# Designing a minibinder against the Obg domain of human mitochondrial ribosome-associated GTPase 2

This site posed a problem of mixed chemistry. Its strands placed hydrophobic side chains among charged ones, while a neighbouring glycine-rich loop offered mostly backbone. A binder had to cover nonpolar surface without stranding the polar groups beside it.

The target was the Obg domain of human mitochondrial ribosome-associated GTPase 2: RYFVDYRRVLVCGGNGGAGASCFHSEPRKEFGGPDGGDGGNGGHVILRVDQQVKSLSSVLSRYQGFSGEDGGSKNCFGRSGAVLYIRVPVGTLVKEGGRVVADLSCVGDEYIAALGGAGGKGNRFFLANNNRAPVTCTPGQPGQQRVLHLELKTV

The starting binder had 65 residues and three helices: PPLSEEEVNEIANRIWAKVIEVAEEKGISVEEAYDEFVDLALKKGISGTLRELKKHLDELLKEFQ

In silico complex, binder last:
């Protein structure tokens, strides 16, 4: 395997899940409230320094974080996406837009490469005195997209 | 030492919530607001590592407008 001391990486956080629009009323009941739950947050993408990683050769050109799950009825919230960890060597510089945004010089150092998107709100969130049966729910937010330049410092 | 996944999520979610709030207040994109947050931290000499952000997060979020 070849030694690699530079990578350009497209990192995308996970998308948030959508909120649900649901009601718990039976057809003939006058009262029933909104019971749609929120979507889960998208997973974050994190760089983590690992002493056993010696070069950037294992780093791919693109990473996609895990999506959050949609919300459900009966106030069921969607699960958030898991964090995606990318292992990098000690001494990795993180650059974005021509500037150094982090210097990963210590074992166990971490950097948020891309944030996951917020989950959407279920219709129960919009319950108000002037709207006792809201149908509104919101979509999940997209995850952050970033282009990062990883450079391995030399001794 | 590395942070637990729970700690990572807490920090990330706090940053994201504040960035979205600032973007809405200023009428700019979330991407522009995030870049402004990164610039604020760099100008204060705070490294982008989670270790350093955790130490200064409350201060950064209060100053970020």
């Amino acid at each position: 395997r070849y030694f690699v001391d530079y990578r350009r990486v497209l990192v995308c956080g996970g998308n948030g899940g959508a909120g649900a629009s649901c009601f718990h009323s039976e057809p003939r009941k006058e009262f029933g409230g909104p019971d749609g739950g929120d979507g889960g947050n998208g997973g974050h993408v994190i760089l983590r320094v690992d002493q056993q990683v010696k070069s950037l050769s294992s780093v791919l050109s693109r990473y996609q974080g895990f999506s959050g799950e949609d919300g459900g009825s009966k106030n069921c919230f969607g699960r958030s996406g898991a964090v995606l960890y990318i292992r990098v060597p000690v001494g990795t510089l993180v650059k974005e837009g021509g500037r150094v945004v982090a210097d990963l010089s210590c074992v166990g150092d971490e950097y948020i490469a891309a944030l996951g998107g917020a989950g959407g709100k279920g219709n129960r969130f919009f319950l108000a005195n002037n709207n006792r049966a809201p149908v509104t729910c919101t979509p999940g937010q997209p995850g952050q997209q970033r282009v990062l330049h990883l450079e391995l410092k030399t001794v | 030492p590395p942070l637990s996944e729970e700690e990572v999520n807490e920090i990330a979610n706090r940053i994201w919530a504040k960035v979205i709030e600032v973007a809405e207040e200023k009428g700019i994109s979330v991407e522009e607001a995030y870049d402004e947050f990164v610039d604020l931290a760099l100008k204060k000499g705070i490294s982008g590592t989670l270790r350093e952000l955790k130490k200064h997060l409350d201060e950064l979020l209060k100053e970020f407008q």

All structures and binding outcomes here were computed, and none was measured by experiment. Each round made mutations in the working design, the best binder up to that point.

Round 1. Pro1Ser + Val19Leu + Glu31Gln + Gly48Leu came first. Binder Gly48, in a loop, shared a backbone hydrogen bond with target Val101, Pro1 grazed target Gly108, and the other two had no steady contact. Predicted binding was improved, and all four were kept. Leu48 retained the bond and packed against target Val101 and Tyr111, while the others made only light contacts. Added hydrophobic burial was a likely reason, though no mutation was tested alone.

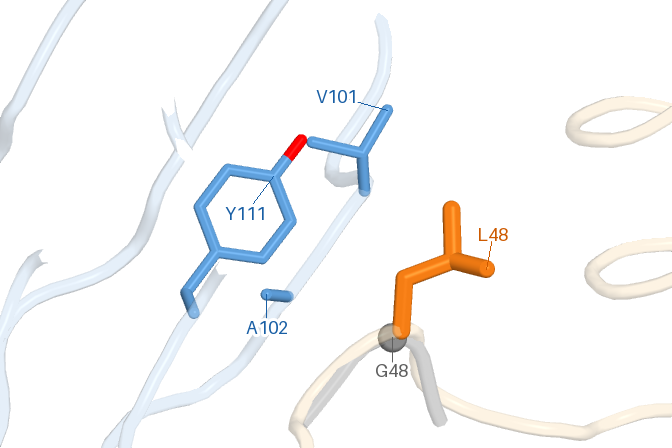
Gly48Leu beside target Val101 and Tyr111, with the old residue gray, the new one orange and target residues blue. Here and below, any dashes link polar atoms that lie close in one sampled model; only those that persist from model to model count as bonds in the text.

Round 2. Ile20Glu + Arg51Lys changed an isoleucine that brushed target Gln141 and an arginine salt-bridged to target Asp109. The variant was predicted to bind better and became the working design. Lys51 kept the bridge, Glu20 lightly touched target Ala118 and Gln141, and binder Trp16 gained packing against target Gly116 and Ala118. The benefit may have come indirectly, through a closer fit nearby.

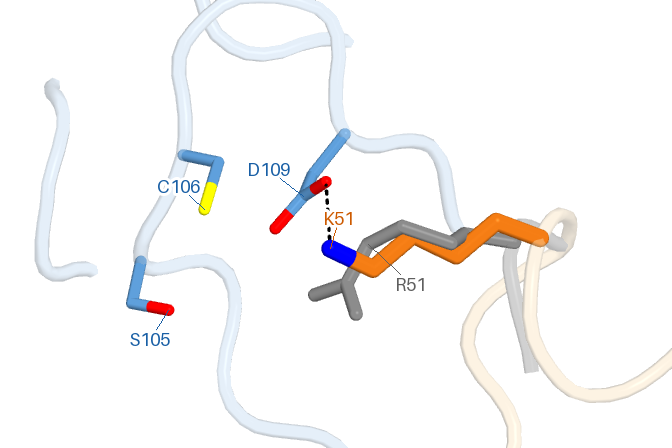
Arg51Lys near target Ser105, Cys106 and Asp109.

Round 3. Trp16Met + Val38Trp replaced the helix 1 tryptophan lying along the target's Leu115 to Ala118 loop and a helix 2 valine that grazed target Arg99 and Val101. Predicted binding was reduced. Trp38 packed against both those residues, but binder Leu48 lost its packing on Val101, and Met16 left target Leu115 and Gly116 while gaining Asn41. The added bulk may have displaced a useful neighbour.

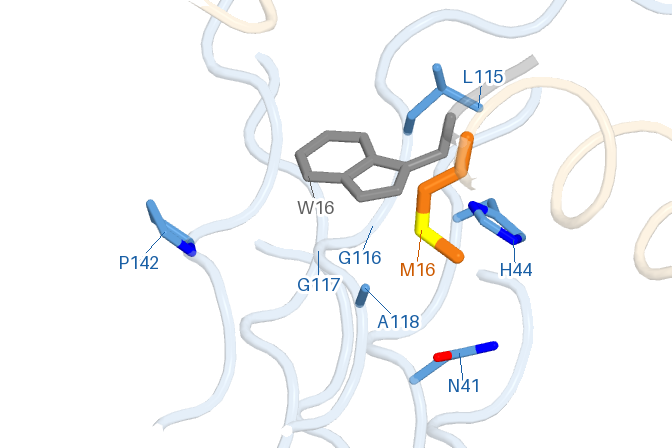
Trp16Met beside target Asn41 and the Leu115 to Ala118 loop.

Round 4. Glu5Tyr + Leu42Asp altered a glutamate that packed against target Val83 and hydrogen-bonded to its backbone, and a leucine resting on target Arg99. The variant was predicted to bind far worse. Tyr5 still touched Val83 but bonded instead to target Ser80 and Gly81. Asp42 found no steady partner, despite the attraction one might expect to arginine. Binder Leu3 also lost its backbone bond to target Arg48, suggesting a disturbed N-terminus.

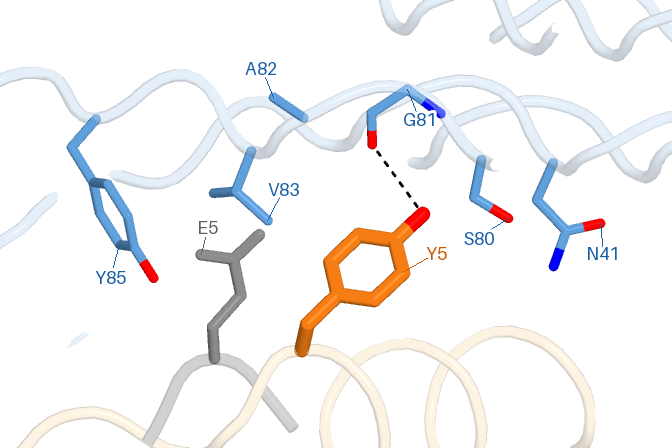
Glu5Tyr near target Ser80, Gly81 and Val83.

Round 5. Trp16Gln + Tyr34Gln + Asp39Glu + Leu42Ile involved the tryptophan on the target loop, a tyrosine against target Leu115, Gln144 and Arg146, and two partners of target Arg99. Predicted binding was slightly reduced. Gln16 hydrogen-bonded to the backbone of target Gly116, and Gln34 to target Gln144. Glu39 kept the Arg99 salt bridge, while Ile42 made only faint contact. The new polar bonds may have partly repaid the lost aromatic packing.

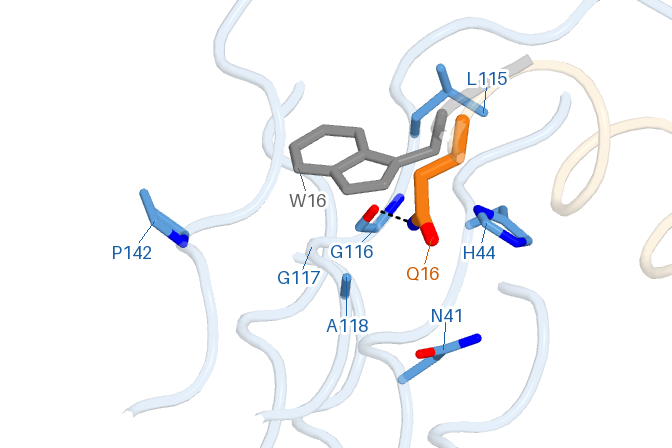
Trp16Gln beside target Leu115, Gly116 and Ala118.

Round 6. Asn13Glu + Tyr34Gly replaced an asparagine hydrogen-bonded to target His44 and the tyrosine that both packed against and bonded to target Arg146. This pair was predicted to bind worse. Glu13 bonded to target Asn41 instead, and Gly34 merely grazed target Gln144. Glycine left little to pack with and generally destabilizes helices, so it plausibly contributed.

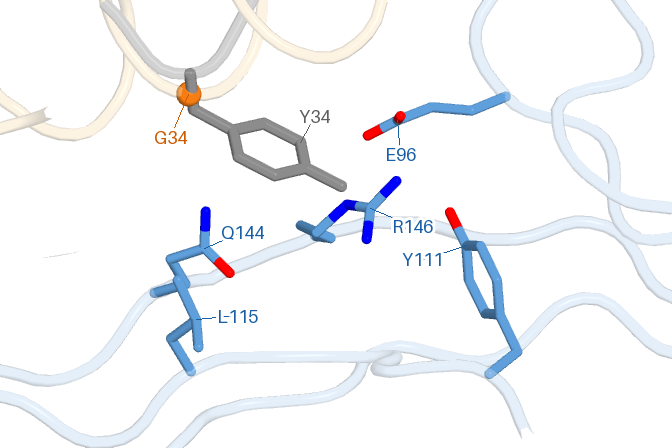
Tyr34Gly near target Leu115, Gln144 and Arg146.

Round 7. Val22Lys + Leu50Ile changed a valine without steady target contact and a helix 3 leucine set against target Ile46, Glu110 and Ile112. Predicted binding was greatly reduced. Ile50 kept those contacts and added target Tyr111, while Lys22 made none, so the local contacts did not explain the result. Farther away, binder Pro2 and Leu3 lost their hold on target Arg48, and binder Asp35 approached the like charge of target Glu96.

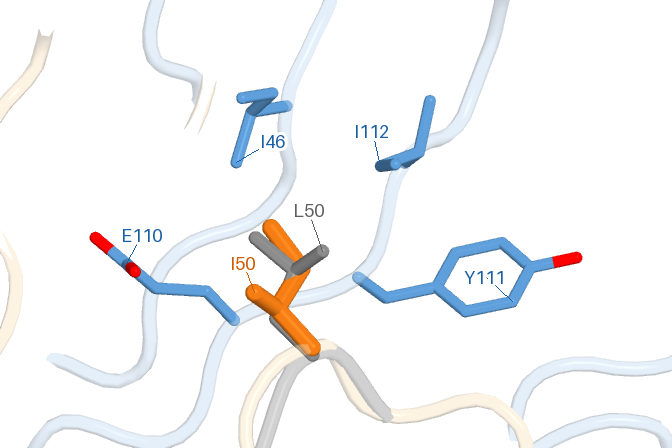
Leu50Ile among target Ile46, Glu110, Tyr111 and Ile112.

Round 8. Leu3Phe + Trp16Tyr exchanged a leucine whose backbone bonded to target Arg48 and Glu110, along with the tryptophan on the target loop. A slight reduction in predicted binding followed. Phe3 packed against Glu110 without those bonds, although binder Ser1 now bonded to both residues. Tyr16 covered the loop except for target Gly116. Partial compensation may have kept the cost small.

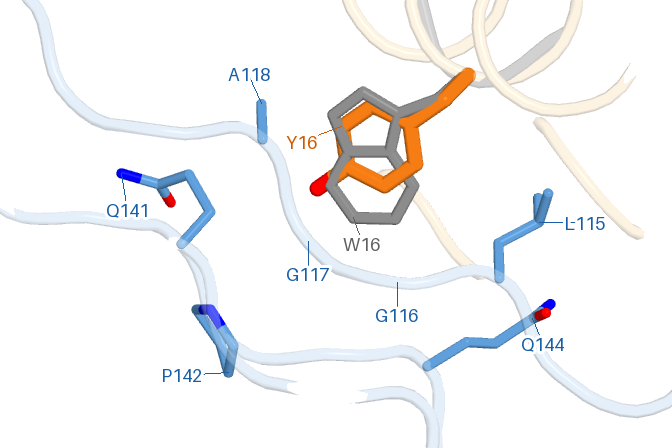
Trp16Tyr along the target's Leu115 to Ala118 loop.

Round 9. Leu3Phe + Val8Tyr + Trp16Phe + Asp39Lys revisited those two positions, adding a valine against target Ile46 and the aspartate paired with target Arg99. The design was predicted to bind far worse. Phe16 kept the loop contacts and Tyr8 added target Val83 and Glu110, but Phe3 hardly engaged and binder Pro2 lost its packing. Lys39 had no steady partner. Reversing the charge opposite an arginine was probably part of the cost.

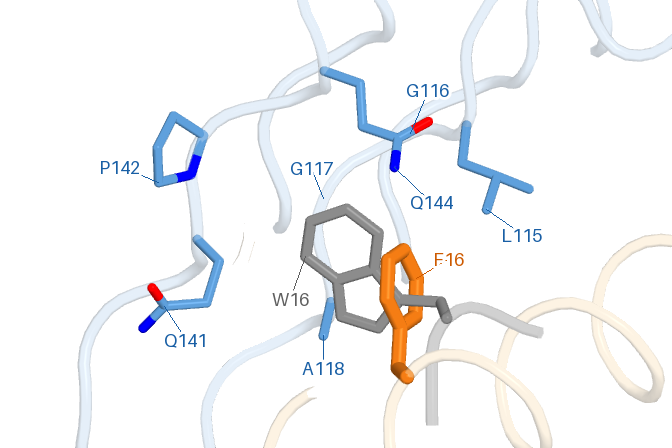
Trp16Phe beside target Leu115, Gly116, Gly117 and Ala118.

Round 10. Leu3Phe + Glu24Lys + Leu42Ile + Leu50Ile changed a glutamate without steady contact and three leucines whose target partners included Arg48, Arg99 and Ile46, respectively. Predicted binding was essentially unchanged, and the working design stayed. Phe3 and Ile50 packed against target Glu110, Ile42 brushed Arg99, and binder Ser1 again bonded to Arg48 and Glu110, perhaps compensating. Leu50Ile was thus tolerable here, a warning against blaming it alone for round 7.

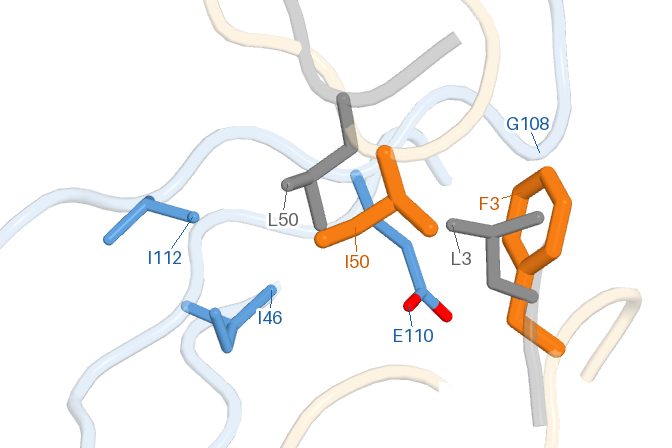
Leu50Ile and Leu3Phe near target Ile46, Glu110 and Ile112.

Round 11. Trp16Asp + Tyr34Asn put short polar side chains in place of the rings covering the target loop and target Arg146. Predicted binding was reduced. Asp16 only skimmed the loop, and Asn34 was left with a hydrogen bond to target Gln144. These residues probably lacked the reach to replace the lost packing, consistent with the milder loss when the longer glutamines were present in round 5.

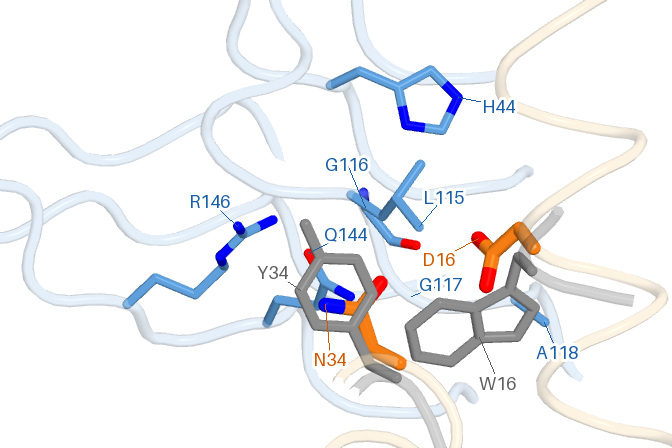
Trp16Asp and Tyr34Asn near target Leu115, Gly116, Gln144 and Arg146.

Round 12. Tyr34His + Asp39Glu altered the tyrosine spanning target Leu115, Gln144 and Arg146 and the aspartate bridged to target Arg99. The variant was predicted to bind about equally well and was not kept. His34 packed against and bonded to Gln144, while Glu39 preserved the bridge. Retaining a polar ring and a negative charge apparently sufficed, even without the Arg146 contact.

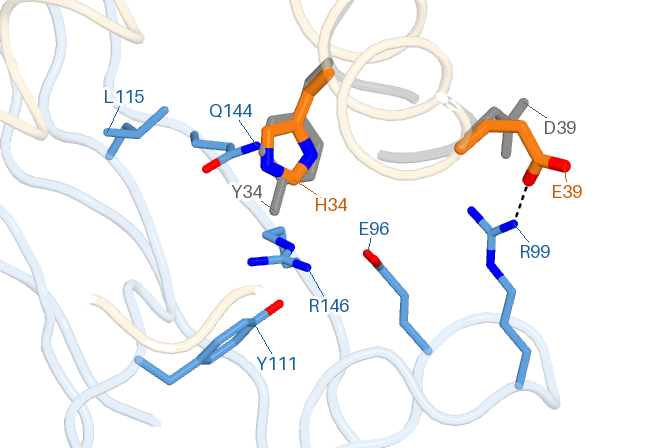
Tyr34His and Asp39Glu near target Arg99, Gln144 and Arg146.

Round 13. Trp16Arg + Leu42Ile + Thr49Asn + Glu52Lys replaced the tryptophan on the target loop, the leucine on target Arg99, a threonine loosely touching target Asp103 and its neighbours, and a glutamate with no steady contact. With predicted binding about unchanged, the set was left behind. Arg16 bonded to the backbone of target Gly116, and Asn49 to target Asp103 and Asp109. Binder Tyr34, Leu48 and Leu50 each lost some hydrophobic packing, which may have cancelled the gains.

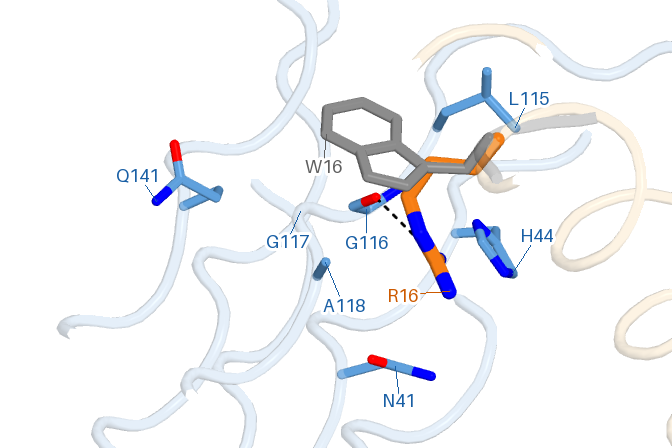
Trp16Arg beside target Asn41, Gly116, Gly117 and Ala118.

Round 14. Leu48Trp + Thr49Met enlarged the leucine on target Val101 and Tyr111 and the lightly engaged threonine next to it. Predicted binding was sharply reduced. Met49 packed against target Leu104, Asp109 and Tyr111, but Trp48 held only Tyr111, and binder Asp39 lost its bridge to target Arg99. So much bulk in this loop may have shifted helix 2.

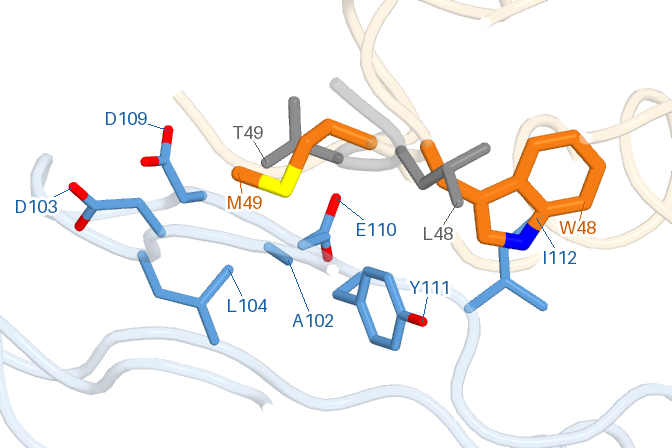
Leu48Trp and Thr49Met near target Leu104, Asp109 and Tyr111.

Round 15. Pro2Asp + Glu5Ile changed the proline against target Arg48 and Gly108 and the glutamate bonded to the backbone of target Val83. The result was predicted to bind far worse. Asp2 made no steady contact, and Ile5 packed against target Val83 and Tyr85 with a side chain unable to hydrogen-bond. Binder Leu3 lost its backbone bonds and Val8 left target Ile46, suggesting that the N-terminal segment had loosened.

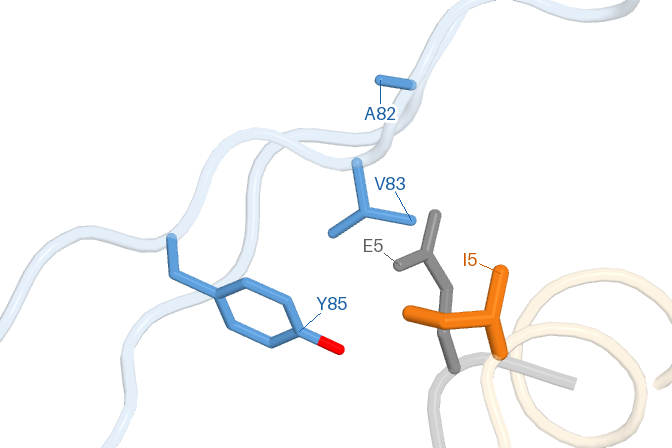
Glu5Ile beside target Ala82, Val83 and Tyr85.

Round 16. Trp16Arg + Ser47Lys replaced the tryptophan along the target loop and a serine that brushed target Ala102 and Asp103. Predicted binding was improved, and both entered the working design. Arg16 packed against target Asn41, Gly117 and Ala118 and bonded to the Gly116 backbone, while Lys47 had no steady contact. A long hydrogen-bond donor plausibly suited this exposed backbone, but arginine could not take sole credit, since round 13 had included it without a net gain.

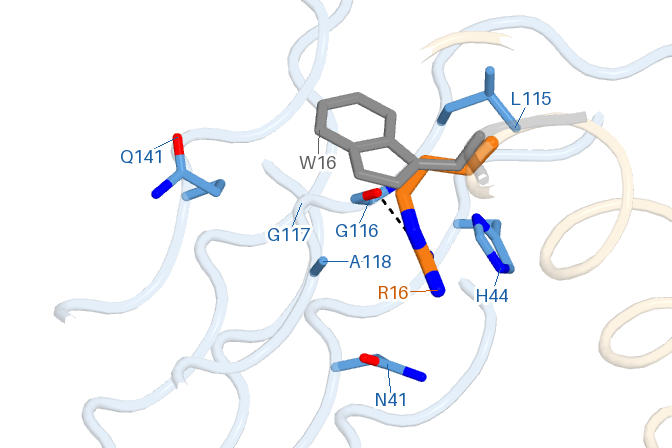
Trp16Arg near target Asn41 and the Leu115 to Ala118 loop.

Round 17. Arg16Asn + Leu48Met exchanged the arginine bonded to target Gly116 and the leucine on target Val101 and Tyr111. Predicted binding was roughly unchanged, and neither was adopted. Asn16 kept the backbone bond and, along with binder Tyr34, packed against target Leu115. Met48 retained only Tyr111. The Leu115 contacts may have balanced the packing lost elsewhere.

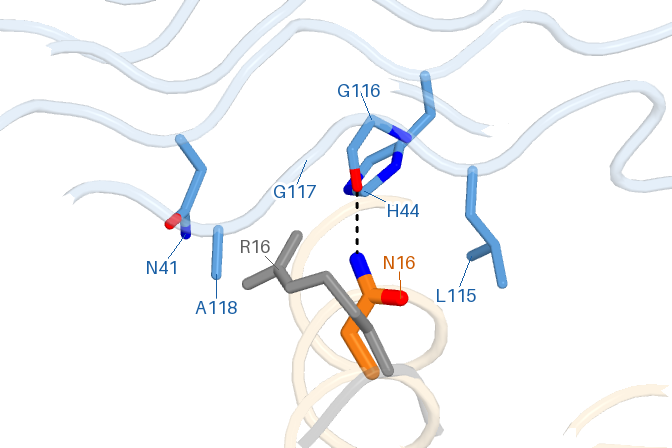
Arg16Asn beside target Asn41, Leu115 and Gly116.

The best design came from round 16 and carried Pro1Ser + Trp16Arg + Val19Leu + Ile20Glu + Glu31Gln + Ser47Lys + Gly48Leu + Arg51Lys. It was predicted to bind far better than the start, with a confidently modelled interface.

Its sequence was: SPLSEEEVNEIANRIRAKLEEVAEEKGISVQEAYDEFVDLALKKGIKLTLKELKKHLDELLKEFQ

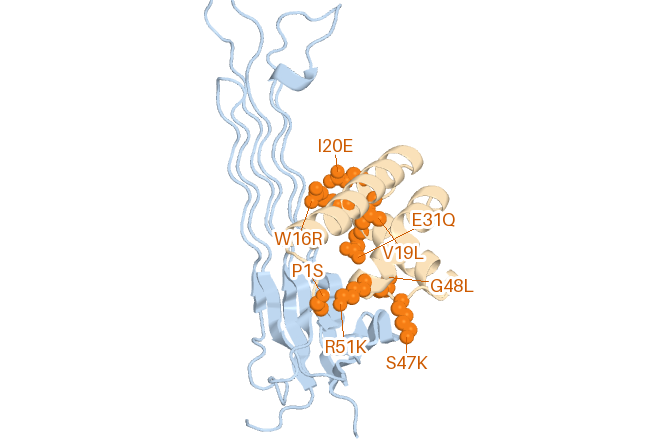
The final complex, with the target pale blue, the binder pale orange and side chains that differ from the start as orange spheres.

Across the target's strands, the predictions favored moderately sized hydrophobic side chains: binder Leu48 on target Val101 and Tyr111, and binder Leu50 on target Ile46 and Ile112, with a backbone bond to target Glu110. They also favored preserving the binder's N-terminal contacts, with Pro2 and the Leu3 backbone on target Arg48, Glu5 on target Val83, Val8 on target Ile46, and Ala12 and Asn13 on target His44.

At binder position 16, they favored a side chain that covered the glycine-rich loop or donated a hydrogen bond to its backbone, with arginine doing both. Position 34 suited a polar ring, tyrosine or histidine, and position 39 an acid opposite target Arg99. Since mutations always came in groups, the features to avoid were inferred from combinations: short side chains at both 16 and 34, glycine at 34, a positive charge at 39, aspartate in place of packing residues at 2 or 42, loss of the Glu5 hydrogen bond, and extra bulk at 38 or at 48 and 49 together.